A phenylalanine stands near the start of a helix in the phosphopantetheine-binding protein of Streptomyces, beside a serine and a stretch of aliphatic side chains. This surface is the target of the nanobody considered here. All structures and changes in binding are computed predictions, not laboratory measurements.

The target sequence is: MERQDFYRTFSGILRTIRAPREFPDPAPDDNLWDLGHLDSFAMVELLIHLEELTGQEITLTADSLRNFHTMERIYDSYFAKEAA

The starting nanobody, numbered sequentially rather than by an antibody scheme, is: QVQLVESGGGLVQAGGSLRLSCAASGNIYSIRVMGWYRQTPGSQRELVATIRYDDTNYAGNTNYVDSVKGRFTISGDNAKNTVYLQMSSLKPEDTAVYYCNLFQFSEVDEEMGLYWGQGTQVTVSS

Computed backbone of the complex, before any changes:
């Protein structure tokens, strides 16, 4: 999945989860938790949507919380080209 | 690592009540969200209700889907790592498999986990 397509799709998912709250698209390096787009309630909904988007289970690892700070970290962890 | 056991589902007439229970066992963190989702055949799981546990205030952090507000109440027993869903004024539209879930994280260890129960059937007859 291309990076810019992911950022657009992810912003749409956030709007679905946070509806009817309105907000501008976050920048790739905006901290989603500091902006209030993600919290412990929103994470369950987000993971459900991301697994549907990838068609496979999102594997949570020791560093997973850090990987969910920004859109670019989420993309690099789960949606970029095949990792080693 | 974490197991969730739901109970309390079954068949009930419209207007009736049921109480669902979900007990969590295993490595349970102090900061976690538990709750219920429901699913009918051919649809995605839908949020029903969630409750957040933390070190400060557990009972003040609930969330409900609009369609169940005023009819369903989520509550918890932190000492037993158990949440309850009191369902009242049940409608045929509430018929679904109800899944308990638990999402938890540790900022110190930077770890997250999402766990689901096997589901319990709720059937509301007209």
């Amino acid at each position: 999945m291309e990076r810019q397509d992911f950022y657009r799709t992810f912003s749409g998912i956030l709007r679905t989860i946070r509806a009817p709250r309105e907000f501008p698209d976050p920048a790739p390096d905006d901290n989603l938790w500091d902006l209030g787009h993600l919290d412990s309630f929103a994470m369950v909904e987000l993971l459900i949507h991301l697994e549907e988007l990838t068609g496979q289970e999102i594997t949570l690892t020791a560093d997973s919380l850090r990987n969910f700070h920004t859109m670019e970290r989420i993309y690099d962890s789960y949606f970029a080209k095949e990792a080693a | 690592q974490v197991q969730l056991v739901e109970s309390g589902g079954g068949l009930v007439q419209a207007g009736g009540s049921l109480r669902l229970s979900c007990a969590a066992s295993g490595n349970i963190y102090s900061i976690r969200v538990m709750g219920w989702y429901r699913q009918t055949p051919g649809s995605q799981r839908e949020l029903v209700a969630t409750i957040r546990y933390d070190d400060t205030n557990y009972a003040g952090n609930t969330n409900y889907v609009d369609s169940v507000k005023g009819r369903f109440t989520i509550s918890g027993d932190n000492a037993k790592n158990t949440v309850y869903l009191q369902m009242s004024s049940l409608k045929p539209e509430d018929t679904a498999v109800y899944y308990c879930n638990l999402f938890q994280f540790s900022e110190v260890d930077e770890e997250m986990g999402l766990y689901w129960g096997q589901g319990t059937q709720v059937t509301v007859s007209s």

Initially, binder Val33, Thr50, Arg52, Asn61 and Asn63 surround that phenylalanine, Phe41. Framework residues Tyr37, Gln44 and Trp116 meet the helix further along, while CDR3 spans the helix and the target segment from Leu60 to Phe68. Each mutant is made from, and compared with, the incumbent, the best design so far.

E107M seems to leave predicted affinity intact, and the incumbent stays. Glu107 in CDR3 has no stable partner, and methionine only grazes target Leu65, probably burying too little surface to matter.

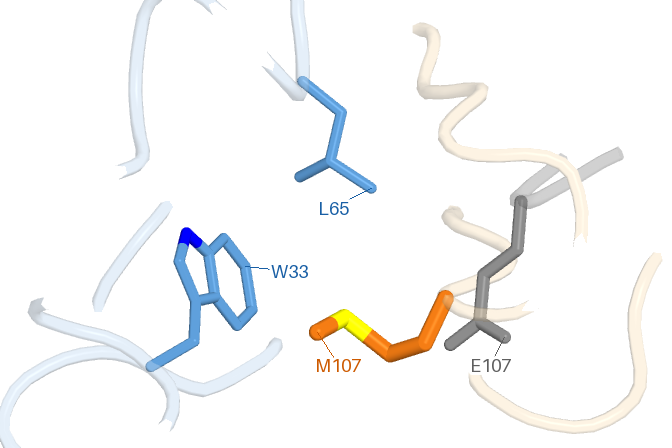
E107M is shown with the old side chain in gray, the new in orange, and target Trp33 and Leu65 in blue. In every panel, a dashed line is a polar contact in that particular model; the text goes by what most predictions agree on, which may be fewer bonds.

The paired F103I and E107D changes seem to hurt predicted binding and are dropped. Binder Phe103 rests against target Ser40, Met43 and Val44, whereas Glu107 is unengaged. The mutant cannot be placed reliably. Loss of the broad aromatic ring is a plausible cause, though neither change is isolated.

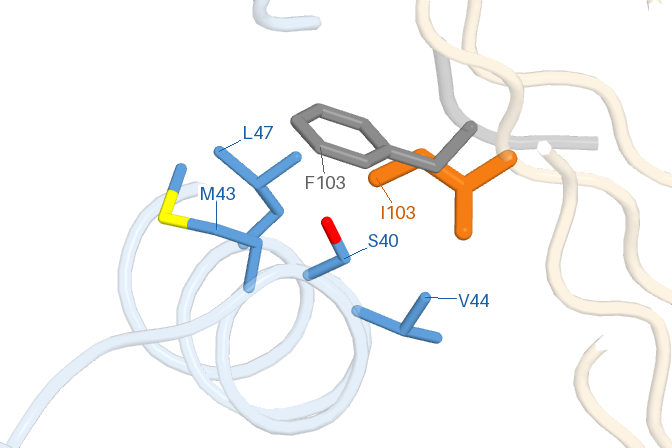
F103I is shown with target Ser40, Met43, Val44 and Leu47.

As for E111K, the binder is predicted to bind about as well as before, so Glu111 stays. The glutamate lies against target Ala62, while lysine only brushes Ala62 and Leu65. Binder Phe105 gains target Trp33 as binder Asn63 loses Phe41. The charge here appears unimportant.

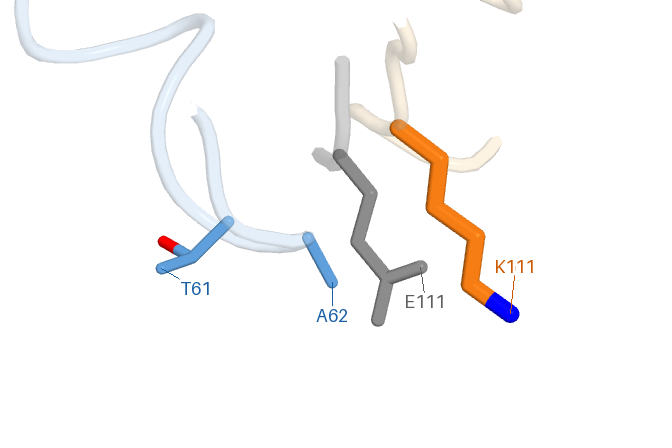
E111K is shown with target Thr61 and Ala62.

R52G with G113T seems to diminish predicted affinity, and neither is kept. Glycine removes the CDR2 side chain that hydrogen-bonds to target Ser40 and leans on Phe41, while threonine adds bulk where binder Gly113 skims target Leu60. No dependable arrangement emerges, and either change could be responsible.

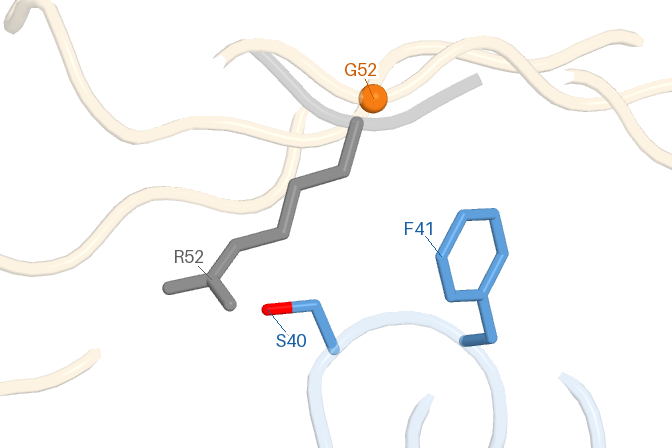
R52G is shown with target Ser40 and Phe41.

The R52E and E110D changes seem to help predicted binding, and this mutant becomes the incumbent. Binder Glu52 gives up arginine's hydrogen bond to target Ser40 and scarcely reaches Phe41. Asp110 keeps the salt bridge to target Arg66, and adds packing and hydrogen bonds to the backbone at both Arg66 and Asp63, despite the latter's like charge. Binder Leu47 gains Phe41 and Phe105 gains Trp33, while Val33 and Asn63 leave Phe41 and Glu111 leaves Ala62. The shorter acid may draw CDR3 closer, but the credit cannot be divided.

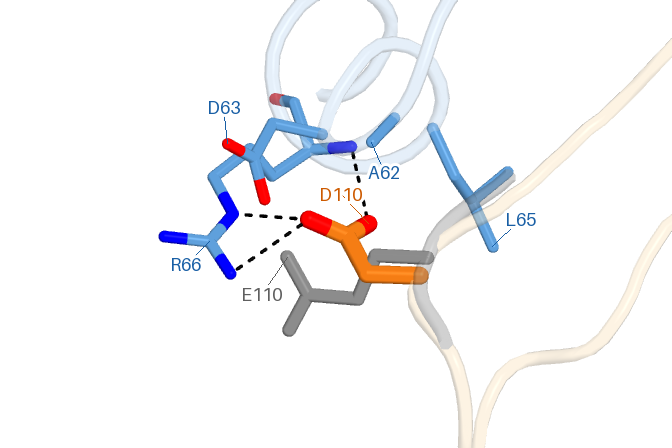
E110D is shown with target Ala62, Asp63, Leu65 and Arg66.

As for G113S with L114P, predicted binding ends up far worse, and the incumbent stands. Beforehand, binder Leu114 sits against target Leu47 and Gly113 grazes Leu60; afterwards, the binder has no convincing placement. Proline may distort CDR3 while removing a hydrophobic contact, although serine could also restrict the loop.

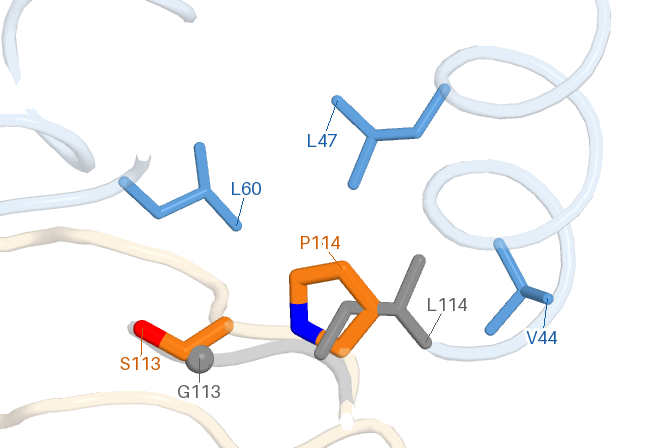
L114P and G113S are laid onto the earlier design's pose, with target Val44, Leu47 and Leu60.

E52Y seems to diminish predicted affinity sharply and is discarded. Binder Glu52 hardly touches target Phe41, so lost contacts do not explain why the mutant lacks a reliable pose. A rigid ring may simply fit poorly here.

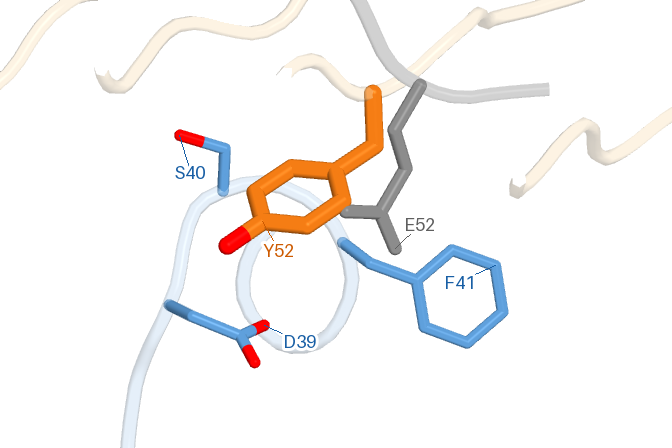
E52Y is shown with target Asp39, Ser40 and Phe41.

The T50Y change seems to help modelled binding and is carried forward. Both side chains at this CDR2 position contact target Phe41, but tyrosine presumably offers its ring a broader, aromatic surface. The gain comes even though binder Glu52 approaches the similarly charged target Asp39 and binder Tyr37 loses its packing against Glu45.

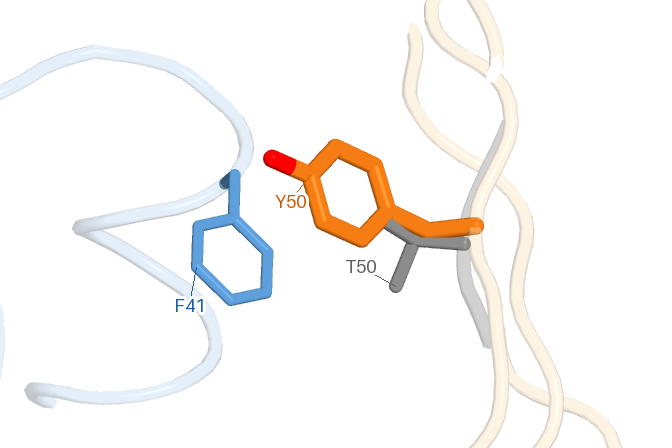
T50Y is shown with target Phe41.

As for D109W, the binder is expected to bind far worse, and Asp109 remains. This CDR3 aspartate has no persistent target contact, yet with tryptophan the complex cannot be modelled confidently. The contacts offer no explanation.

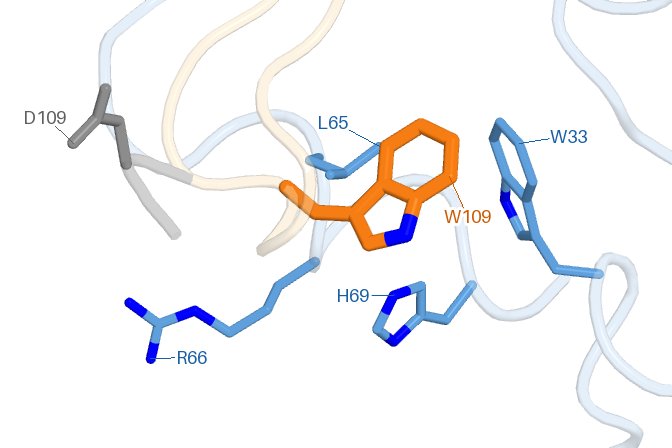
D109W is laid onto the earlier design's pose, with target Trp33, Leu65, Arg66 and His69.

D110P seems to diminish computed affinity greatly and is rejected. Binder Asp110's hydrogen bonds to target Asp63 and Arg66, and its salt bridge to the latter, give way to a glancing contact with Ala62. Binder Met112 also loses target Met43, Leu60 and Ser64, although Phe103 gains Trp33. Lacking both a charge and a backbone amide hydrogen, proline probably unseats this part of the loop.

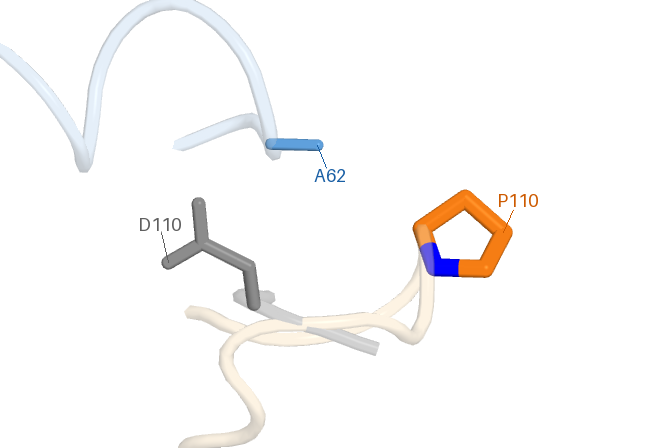
D110P is shown with target Ala62, the old binder laid onto the new pose.

The E52I change seems to hurt predicted binding badly, so glutamate stays. Removing the acid near target Asp39 might be expected to relieve repulsion, but the mutant finds no clear pose. Taken with tyrosine, isoleucine suggests that this position prefers a flexible, polar side chain.

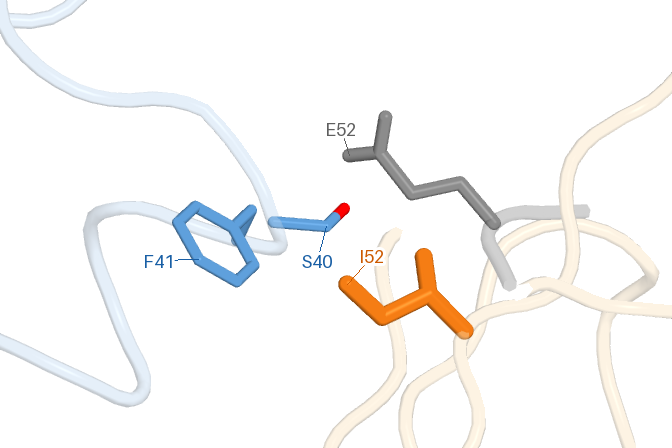
E52I is shown with target Ser40 and Phe41.

As for Y50V, the modelled binder ends up binding worse, and Tyr50 is retained. Valine still touches target Phe41, and binder Tyr37 recovers its packing against Glu45. Like the original threonine, however, valine is small and branched, so ring size or aromatic character probably counts for more than hydrophobicity alone.

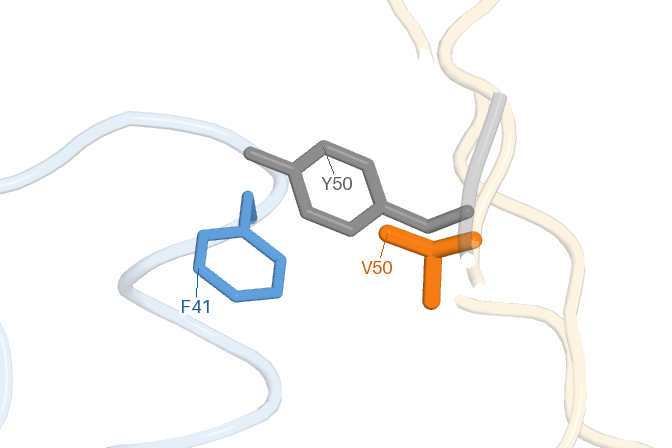
Y50V is shown with target Phe41.

N101L seems to enhance predicted affinity, giving a new incumbent. At the base of CDR3, Asn101 only skims target Val44, whereas leucine packs against it. Binder Val33 also gains Val44 and Phe105 gains Ser40, while Tyr37 loses Val44 and Gln44 loses its hydrogen bond to target Glu52. An aliphatic side chain plausibly suits the nonpolar valine better than an amide does.

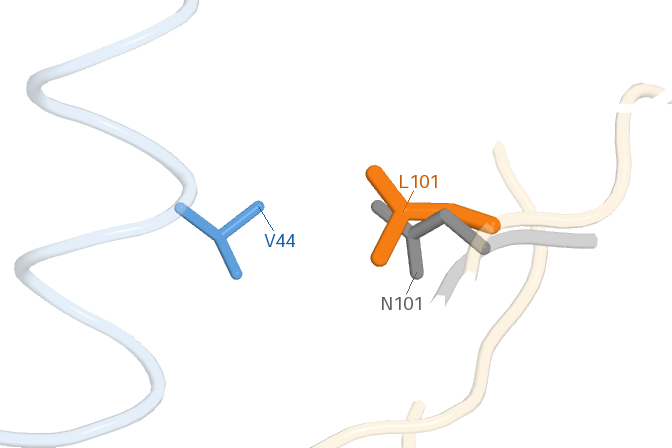
N101L is shown with target Val44.

Together, the D109W and L114F changes seem to hurt computed binding severely and are not adopted. Binder Asp109 has no lasting partner, while Leu114 lies across target Val44 and Leu47. The mutant's placement is uncertain, and this pair alone cannot show which enlargement is at fault.

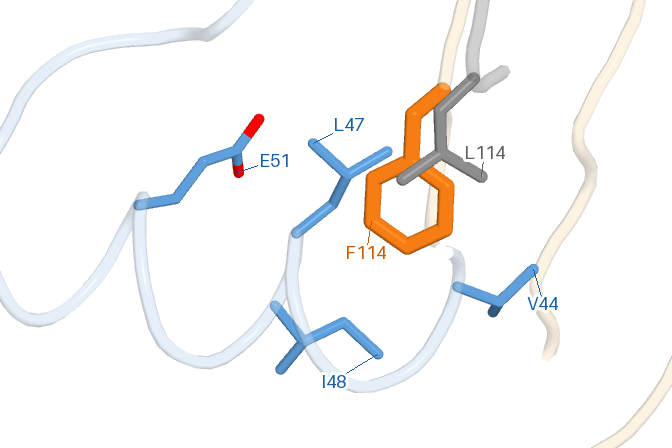
L114F is shown with target Val44, Leu47, Ile48 and Glu51.

As for L114F alone, predicted binding ends up far worse, and leucine stays. Phenylalanine keeps target Val44 and Leu47 and even reaches Ile48, so the loss is not evident from the contacts. Its ring may sit awkwardly against the helix. This change would suffice to account for the preceding result.

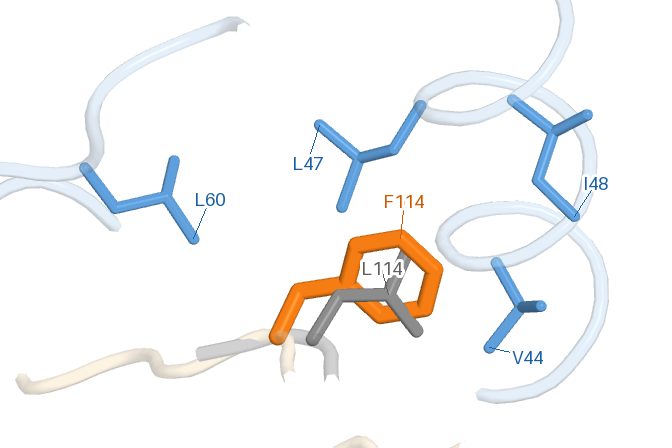
L114F is shown with target Val44, Leu47, Ile48 and Leu60.

D109W alone, now in the presence of Leu101, seems to leave predicted affinity intact, and the incumbent is unchanged. Neither side chain engages the target steadily. Binder Asp110 trades packing on target Asp63, and proximity to its charge, for packing and a hydrogen bond with Ser64, which Met112 releases. The contrast with the earlier D109W mutant may reflect the altered background or uncertainty in the prediction.

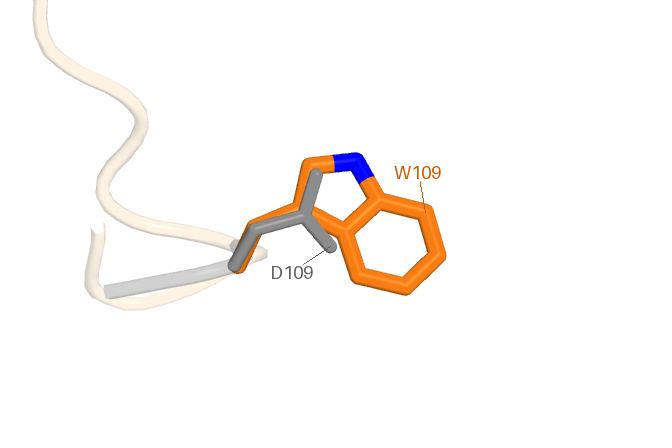
D109W is shown with no target residue near enough to draw.

The best design overall carries T50Y, R52E, N101L and E110D. It is predicted to bind far better than the starting nanobody, with moderate confidence in the modelled interface.

Its sequence is: QVQLVESGGGLVQAGGSLRLSCAASGNIYSIRVMGWYRQTPGSQRELVAYIEYDDTNYAGNTNYVDSVKGRFTISGDNAKNTVYLQMSSLKPEDTAVYYCLLFQFSEVDDEMGLYWGQGTQVTVSS

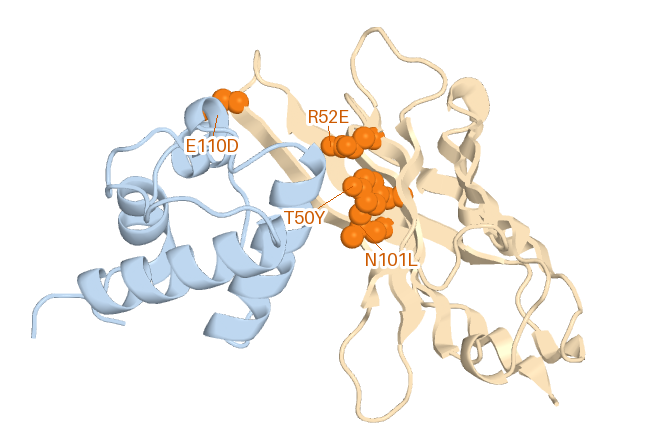
The final complex is shown with the target in pale blue, the binder in pale orange, and the changed side chains as orange spheres.

Against this target, the predictions favor well-fitted hydrophobic cover for the helix. Target Phe41 is best served by an aromatic residue at binder position 50, supported by framework Leu47, and target Val44 by leucines at 101 and 114. Binder Phe103 spans target Ser40, Met43, Val44 and Leu47, while binder Tyr37 and Trp116 cover Ile48. Binder Met112 supplies a flexible, nonpolar chain among target Met43, Leu60, Ser64, Leu65 and Phe68.

Around this core, the predictions favor a pair of acids, whose benefit is seen only jointly. Binder Asp110 pairs with target Arg66 and bonds to the backbone of Leu65 and Arg66, and binder Glu52 ends up against target Ser40, hydrogen-bonded to the Phe41 backbone. They disfavor tyrosine or isoleucine at 52, small branched residues at 50, proline at 110, and phenylalanine or probably proline at 114. The substitutions tried at the peripheral positions 107, 109 and 111 offer no predicted gain.